User: This minibinder is designed against bacterial 3-deoxy-8-phosphooctulonate synthase. How does it sit on the target?

Starting design: EENENEFFLFLNLHVTEARTFPHIAYEPIFADDGTLVLRIDPRGSHSEMTEEEKERQRERLREWNARARERERERERERER

Target: MADVLQIPAFLCRQTDLLEAAGATGKPVNVKKGQWMHPEGMRGALDKVRGAGPSEVAVTERGTFFGYGDLVVDMRAFTRLRQACDAPVIFDATHSVQQPGRGQGGASGGAREFIPSLALAAVAAGAHGLFMETHPDPDHAPSDGPNMIPLEQLDALVERAVALWALVRA

Predicted structure:
């Protein structure tokens, strides 16, 4: 049924999970933990590859130590690709998280920056984007501040694809 | 070379009907967490797809929609326990 397996960032070092995913033979995308150096993700992807014939990708979703925000190092797209020998995806929505700043202790977020960060990542060489979207993010159960409103998604996607084609030409 | 010629869009959608993109050529792929993955050829356009490719795309999206409705019903059952 599922065509692709995704490993969440918090679990990016869980050997049993990585090996189980690789053993399925399905493509696996591993999200980088916010504390991880790009070169450190090589080990995680190698565990997937070692367990089976799966193709792998890695997702950048920002790092700690910003100005109350996660920080996206645009150089990471090159560093991850080179270290991991894998396509690099950018998680544009979780990268705008403001941990602990949300209502009731939930994750906060600066969704207004999603479009510009997504396009910047594409320009910096990302092979794809991850985005979480909701018709009415203000009423989502969780992560609403990090979600792009569904009505804005089409234009962003079209611009991202056009930009990718331009920089890859 | 093929990986460098493809763009991947991972969409975690909170709806039961998948978004369509009428100007982009893409193939829908399902992730295990319900994320819709679109494999995009950025040099192609939707209008250049064959009718067979368009029908496969529509059928895959209908399948994703059905699974999204199943996930929503499962969440409702869990809340009612």

Advisor: The structures and binding outcomes here are all computed, not measured. The binder's first strand pairs with the target backbone from His127 to Thr133, setting binder Phe7 and Phe10 against largely hydrophobic patches. In the following loop, binder His14 meets target Glu132, and binder Phe21 rests on a target helix. A second strand pairs with target Asp3 and Val4.

User: In the binder, is the effect of Ile24 to Trp and Phe30 to Trp on affinity positive, negative, or null?

Advisor: Strongly negative, by prediction. Ile24 lay against target Glu158, and Phe30 paired with the backbone of target Asp3 and Val4. Tryptophan may be too bulky at either site, but the design has no reliable pose to show it.

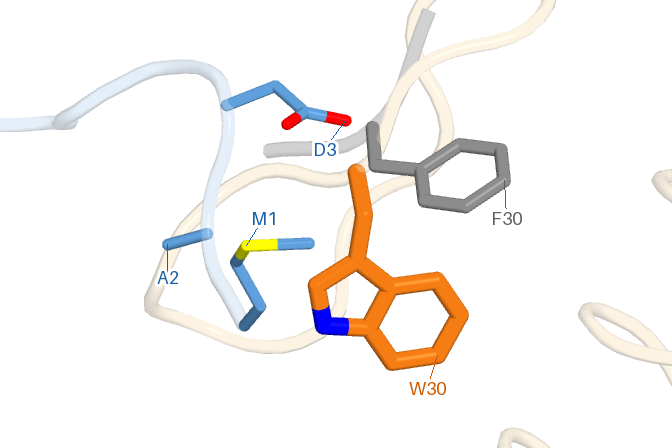
Phe30 to Trp near target Met1, Ala2 and Asp3, with the old side chain gray, the new one orange and target residues blue. These views use one predicted model apiece and draw its polar contacts as dashes; some don't hold up in repeat predictions, and the text doesn't count them.

User: Do Asn3 to Glu, Arg19 to His and Ile24 to Tyr make a weaker binder?

Advisor: Not weaker, just about equivalent in the prediction. Position 3 leaves target Pro87, His19 replaces a salt bridge to target Asp154 with a hydrogen bond, and position 24 trades target Glu158 for Val161. Gains and losses may cancel. The start remains the best design so far.

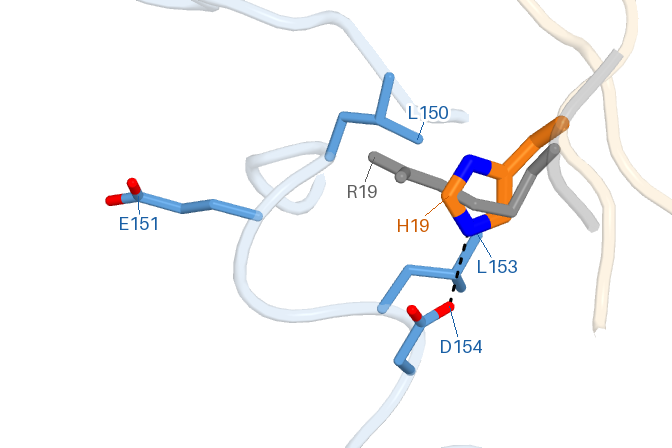
Arg19 to His beside target Leu150, Leu153 and Asp154.

User: Rate Phe21 to Arg with Arg67 to Lys: helps, hurts, or neutral?

Advisor: Hurts predicted binding badly. Phe21 covered target Leu153, Asp154 and Val157, while Arg67, on the binder's helix, touched target Met1. No dependable pose emerges, though a charge plausibly suits Phe21's mostly hydrophobic patch poorly.

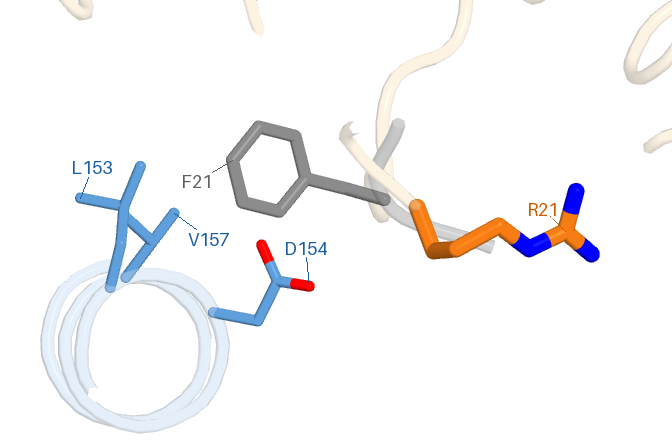
Phe21 to Arg beside target Leu153, Asp154 and Val157.

User: Are His14 to Ile and Arg67 to Ile positive, negative, or null for affinity?

Advisor: Negative, as modelled. His14 hydrogen-bonded to target Glu132 and nestled against His134 and Met147. Isoleucine's side chain cannot form that bond, but the new placement is uncertain, and replacing Arg67 may also matter.

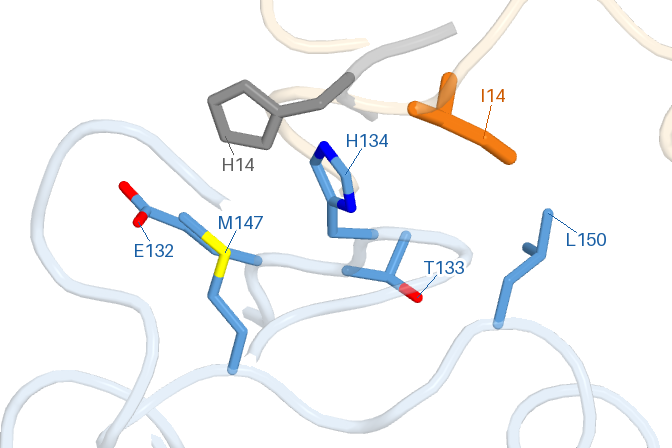
His14 to Ile near target Glu132, His134 and Met147.

User: Might Glu4 to Thr with Phe21 to Trp weaken binding?

Advisor: Yes, weaker binding is predicted. Glu4 had a backbone hydrogen bond to target Arg168. The larger ring at 21 may fit the target helix less well, although there is no trustworthy pose to check.

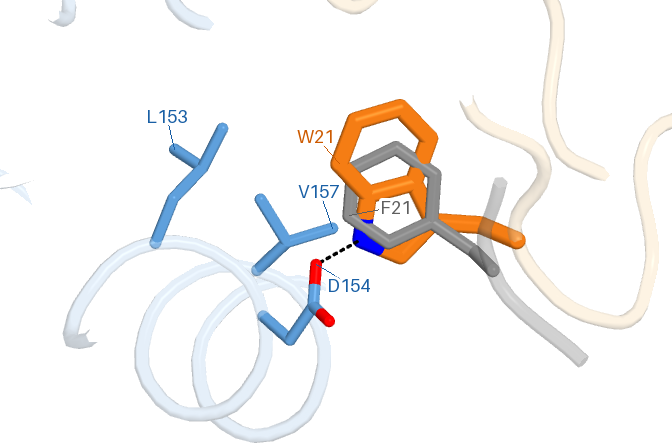
Phe21 to Trp beside target Leu153, Asp154 and Val157.

User: Do Phe7 to Gln, Arg19 to Phe and Ile29 to Tyr help, hurt, or neither?

Advisor: They hurt predicted binding. Phe7 sat among target Val122, Leu129, Val161 and Trp164, where polar glutamine seems a poor match. With three substitutions and an unresolved pose, that remains an inference.

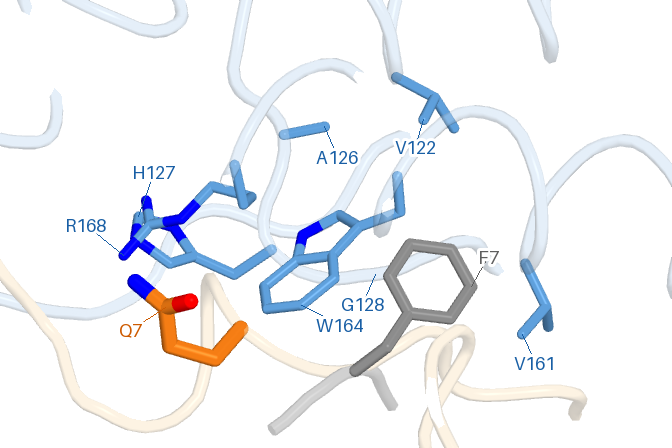
Phe7 to Gln, laid onto the earlier design's pose, near target Val122, Val161 and Trp164.

User: Which way do Phe10 to Tyr and His14 to Lys move affinity, if at all?

Advisor: Downward, in the prediction. Phe10 fitted against target Gln6, Asn29, Ile89 and Phe130. A hydroxyl may crowd that site, or lysine may not reproduce His14's ring contacts. The model cannot place this design reliably.

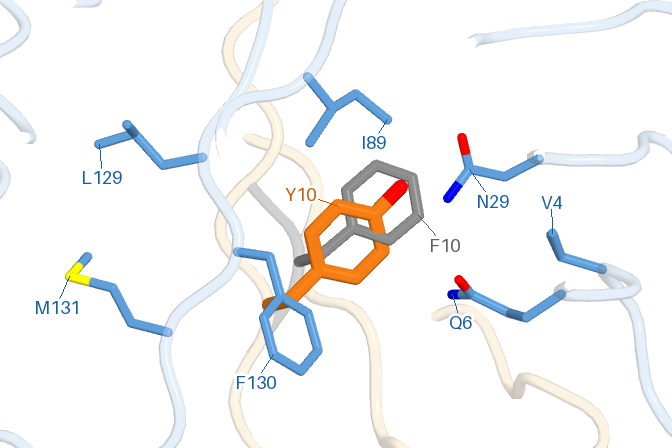
Phe10 to Tyr among target Gln6, Asn29, Ile89 and Phe130.

User: Could you tell me whether Arg19 to Pro and Ile29 to Phe weaken the binder?

Advisor: It is predicted to be stronger, in fact. Pro19 keeps contact with target Leu150 without the salt bridge to Asp154, Phe29 still meets target Asp3, and binder Arg43 now reaches target Trp164. Proline may steady the loop, though neither substitution is isolated. Both carry forward in the best design so far.

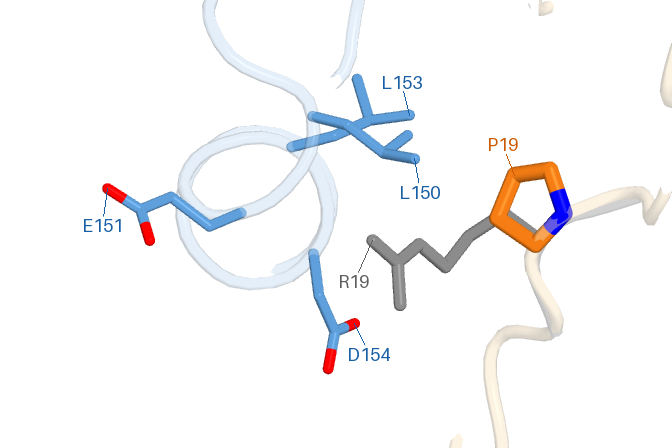
Arg19 to Pro beside target Leu150, Leu153 and Asp154.

User: On that design, how do you rate Phe21 to Tyr with Glu63 to Leu?

Advisor: The pair hurts computed affinity. Tyr21 gains a hydrogen bond to target Asp154 but leaves Leu153, and binder Pro19 loses target Leu150. Position 63 has no lasting target contact either way. The new bond apparently does not repay the lost packing.

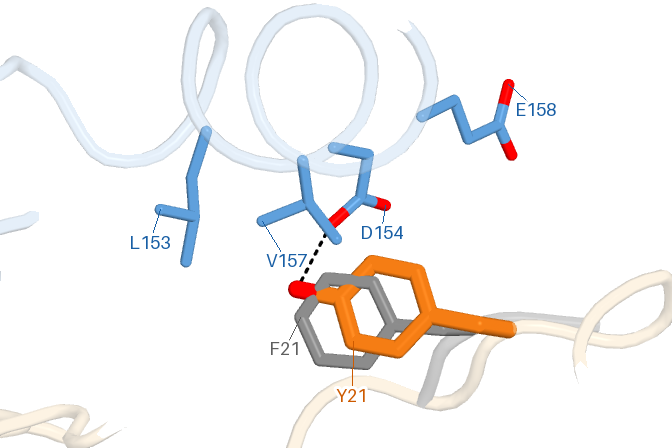
Phe21 to Tyr beside target Leu153, Asp154 and Val157.

User: Is the effect of Ile24 to Leu and Gly44 to Arg positive, negative, or null?

Advisor: Positive, by prediction. Ile24 only grazed target Val157 in the preceding best, whereas Leu24 settles on target Val161. Neither residue at 44 holds a target contact, and binder Glu4 loses its bonds to target Arg168. Leucine may fit better, but Tyr24 also reached Val161 without a net gain, so the explanation is incomplete. Both substitutions are kept.

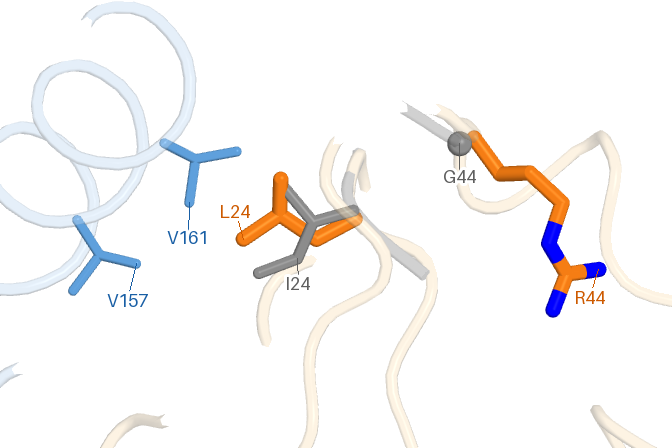
Ile24 to Leu and Gly44 to Arg, with target Val157 and Val161.

User: Would Leu9 to Val, His14 to Asn and Phe21 to His make it weaker?

Advisor: Yes, weaker as modelled. Val9 loses target Leu129, Asn14 retains only target His134, and His21 hydrogen-bonds to target Asp154 but loses Val157. Each gives up packing, so any could contribute.

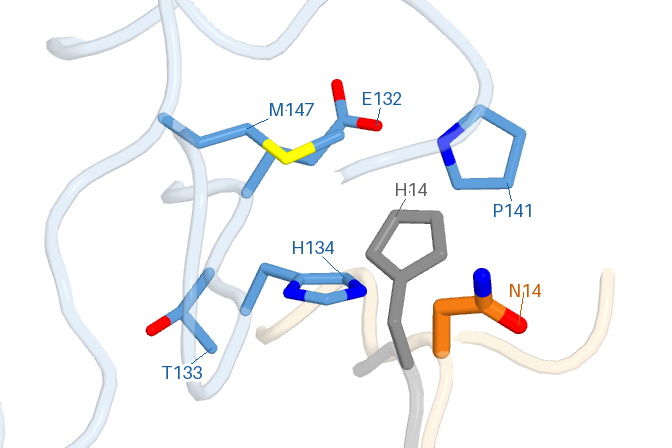
His14 to Asn near target Glu132, His134 and Met147.

User: Rate Phe10 to Val, Asn12 to Ser and Pro42 to Tyr: helps, hurts, or neutral?

Advisor: Hurts, the prediction says. Val10 keeps its backbone pairing but no longer reaches target Gln6, Asn29 or Ile89. Ser12 preserves asparagine's contacts and Tyr42 adds target Ala165 and Arg168, making the missing ring the likeliest cause.

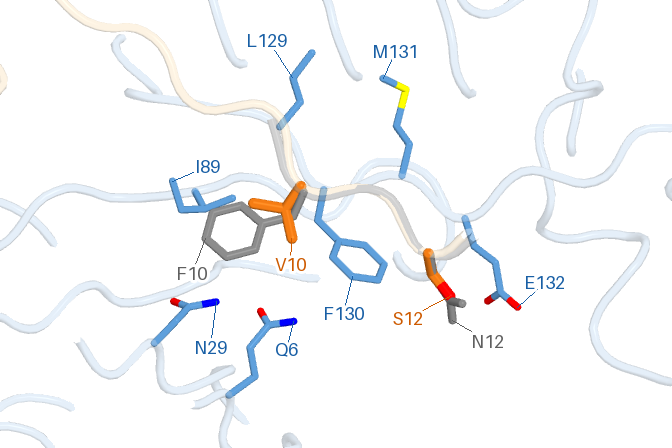
Phe10 to Val and Asn12 to Ser near target Ile89, Phe130 and Glu132.

User: Are Asn12 to Phe and Asp32 to Leu positive, negative, or null?

Advisor: Negative for expected affinity. The binder shifts, with Phe12 pairing to target Leu129 and Met131, as binder Phe10 did before. Binder Phe7 loses target Val122, His127 and Gly128, and Leu32 lacks the hydrogen bond to target Gln6. The new ring seems to pull the strand out of register.

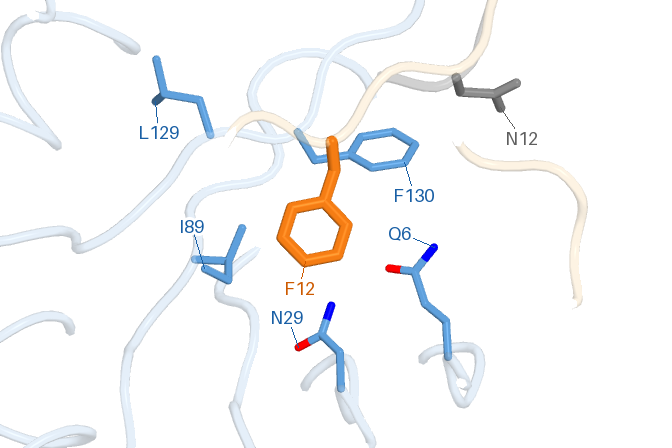
Asn12 to Phe, with the old binder laid onto the new pose, near target Gln6, Ile89 and Phe130.

User: I wonder whether Asp32 to Ser and Arg43 to Asn weaken binding.

Advisor: Yes, they are predicted to. Ser32 keeps the contacts with target Val4, Leu5 and Gln6, while Asn43 loses target Trp164. Arginine's reach to that ring may matter, though so might the charge removed at 32.

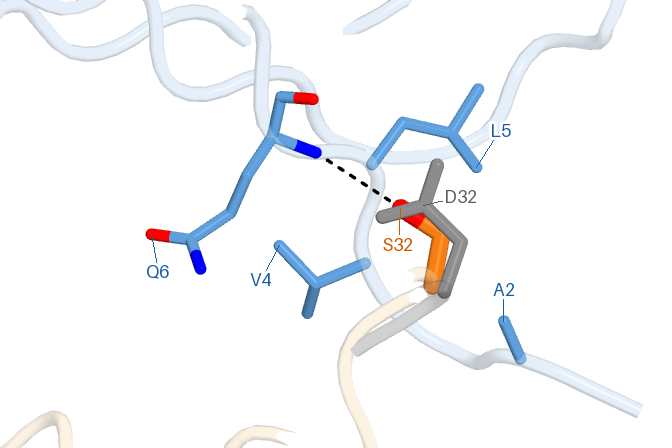
Asp32 to Ser beside target Val4, Leu5 and Gln6.

User: Does Asn3 to Leu with Phe10 to Lys help, hurt, or neither?

Advisor: It hurts modelled binding. Leu3 adds contacts with target Arg81 and Pro87, but Lys10 gives up target Asn29 and Ile89. It hydrogen-bonds to target Gln6, which loses its bonds to binder Asp33 and Thr35. The site probably prefers a nonpolar ring.

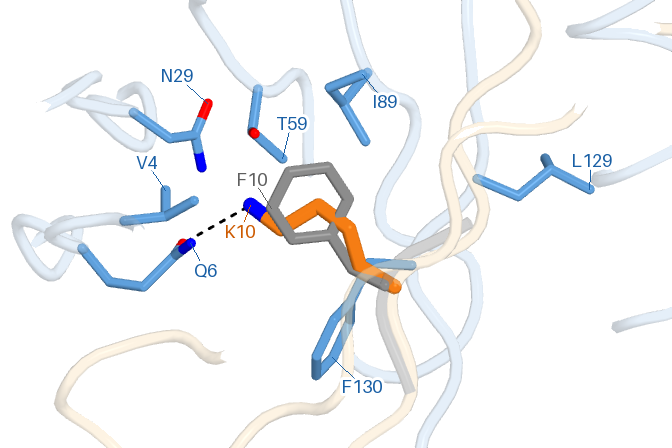
Phe10 to Lys among target Gln6, Asn29, Ile89 and Phe130.

User: Is the effect of Glu1 to Ser, Asn12 to Asp and Thr35 to Ser positive, negative, or null?

Advisor: Positive, as computed, so all three are kept. The contacts do not explain why. Position 1 still has no stable target contact, Asp12 keeps the strand pairing but brings a like charge near target Glu132, and Ser35 loses threonine's hydrogen bond to target Gln6.

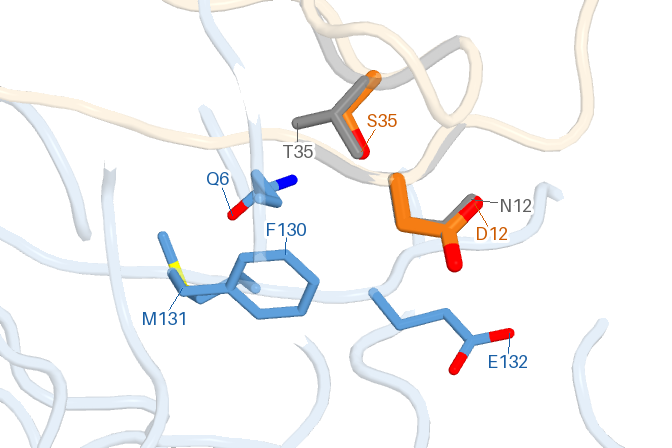
Asn12 to Asp and Thr35 to Ser near target Gln6, Phe130 and Glu132.

User: Which design is best overall?

Advisor: That one, with a confidently modelled interface and far better predicted binding than the start. It carries Glu1 to Ser, Asn12 to Asp, Arg19 to Pro, Ile24 to Leu, Ile29 to Phe, Thr35 to Ser and Gly44 to Arg.

Final design: SENENEFFLFLDLHVTEAPTFPHLAYEPFFADDGSLVLRIDPRRSHSEMTEEEKERQRERLREWNARARERERERERERER

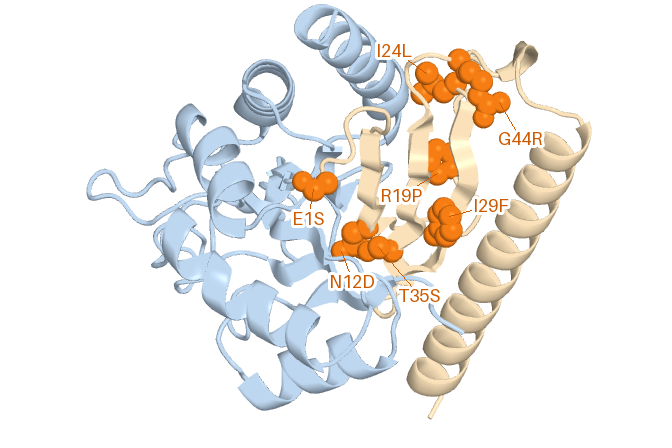
The final complex, target pale blue and binder pale orange, with side chains that differ from the start as orange spheres.

User: What does this target want from a binder?

Advisor: The predictions favor backbone pairing along target His127 to Thr133 and at Asp3 and Val4. On the binder, they favor phenylalanine at 7, 10 and 21 to cover the largely hydrophobic patches, and histidine at 14 to combine packing with a hydrogen bond to target Glu132. Binder Pro19, Leu24, Phe29, Asp32 and Arg43 supply the surrounding contacts, and a small polar residue at 12 preserves the strand's register.

They disfavor smaller or more polar replacements for those three phenylalanines, replacing His14, tryptophan at 21 or at 24 and 30 together, and phenylalanine at 12. New hydrogen bonds gained at the expense of hydrophobic packing at 10 or 21 do not appear to pay. Because every design changes several residues, each single-position preference is an inference.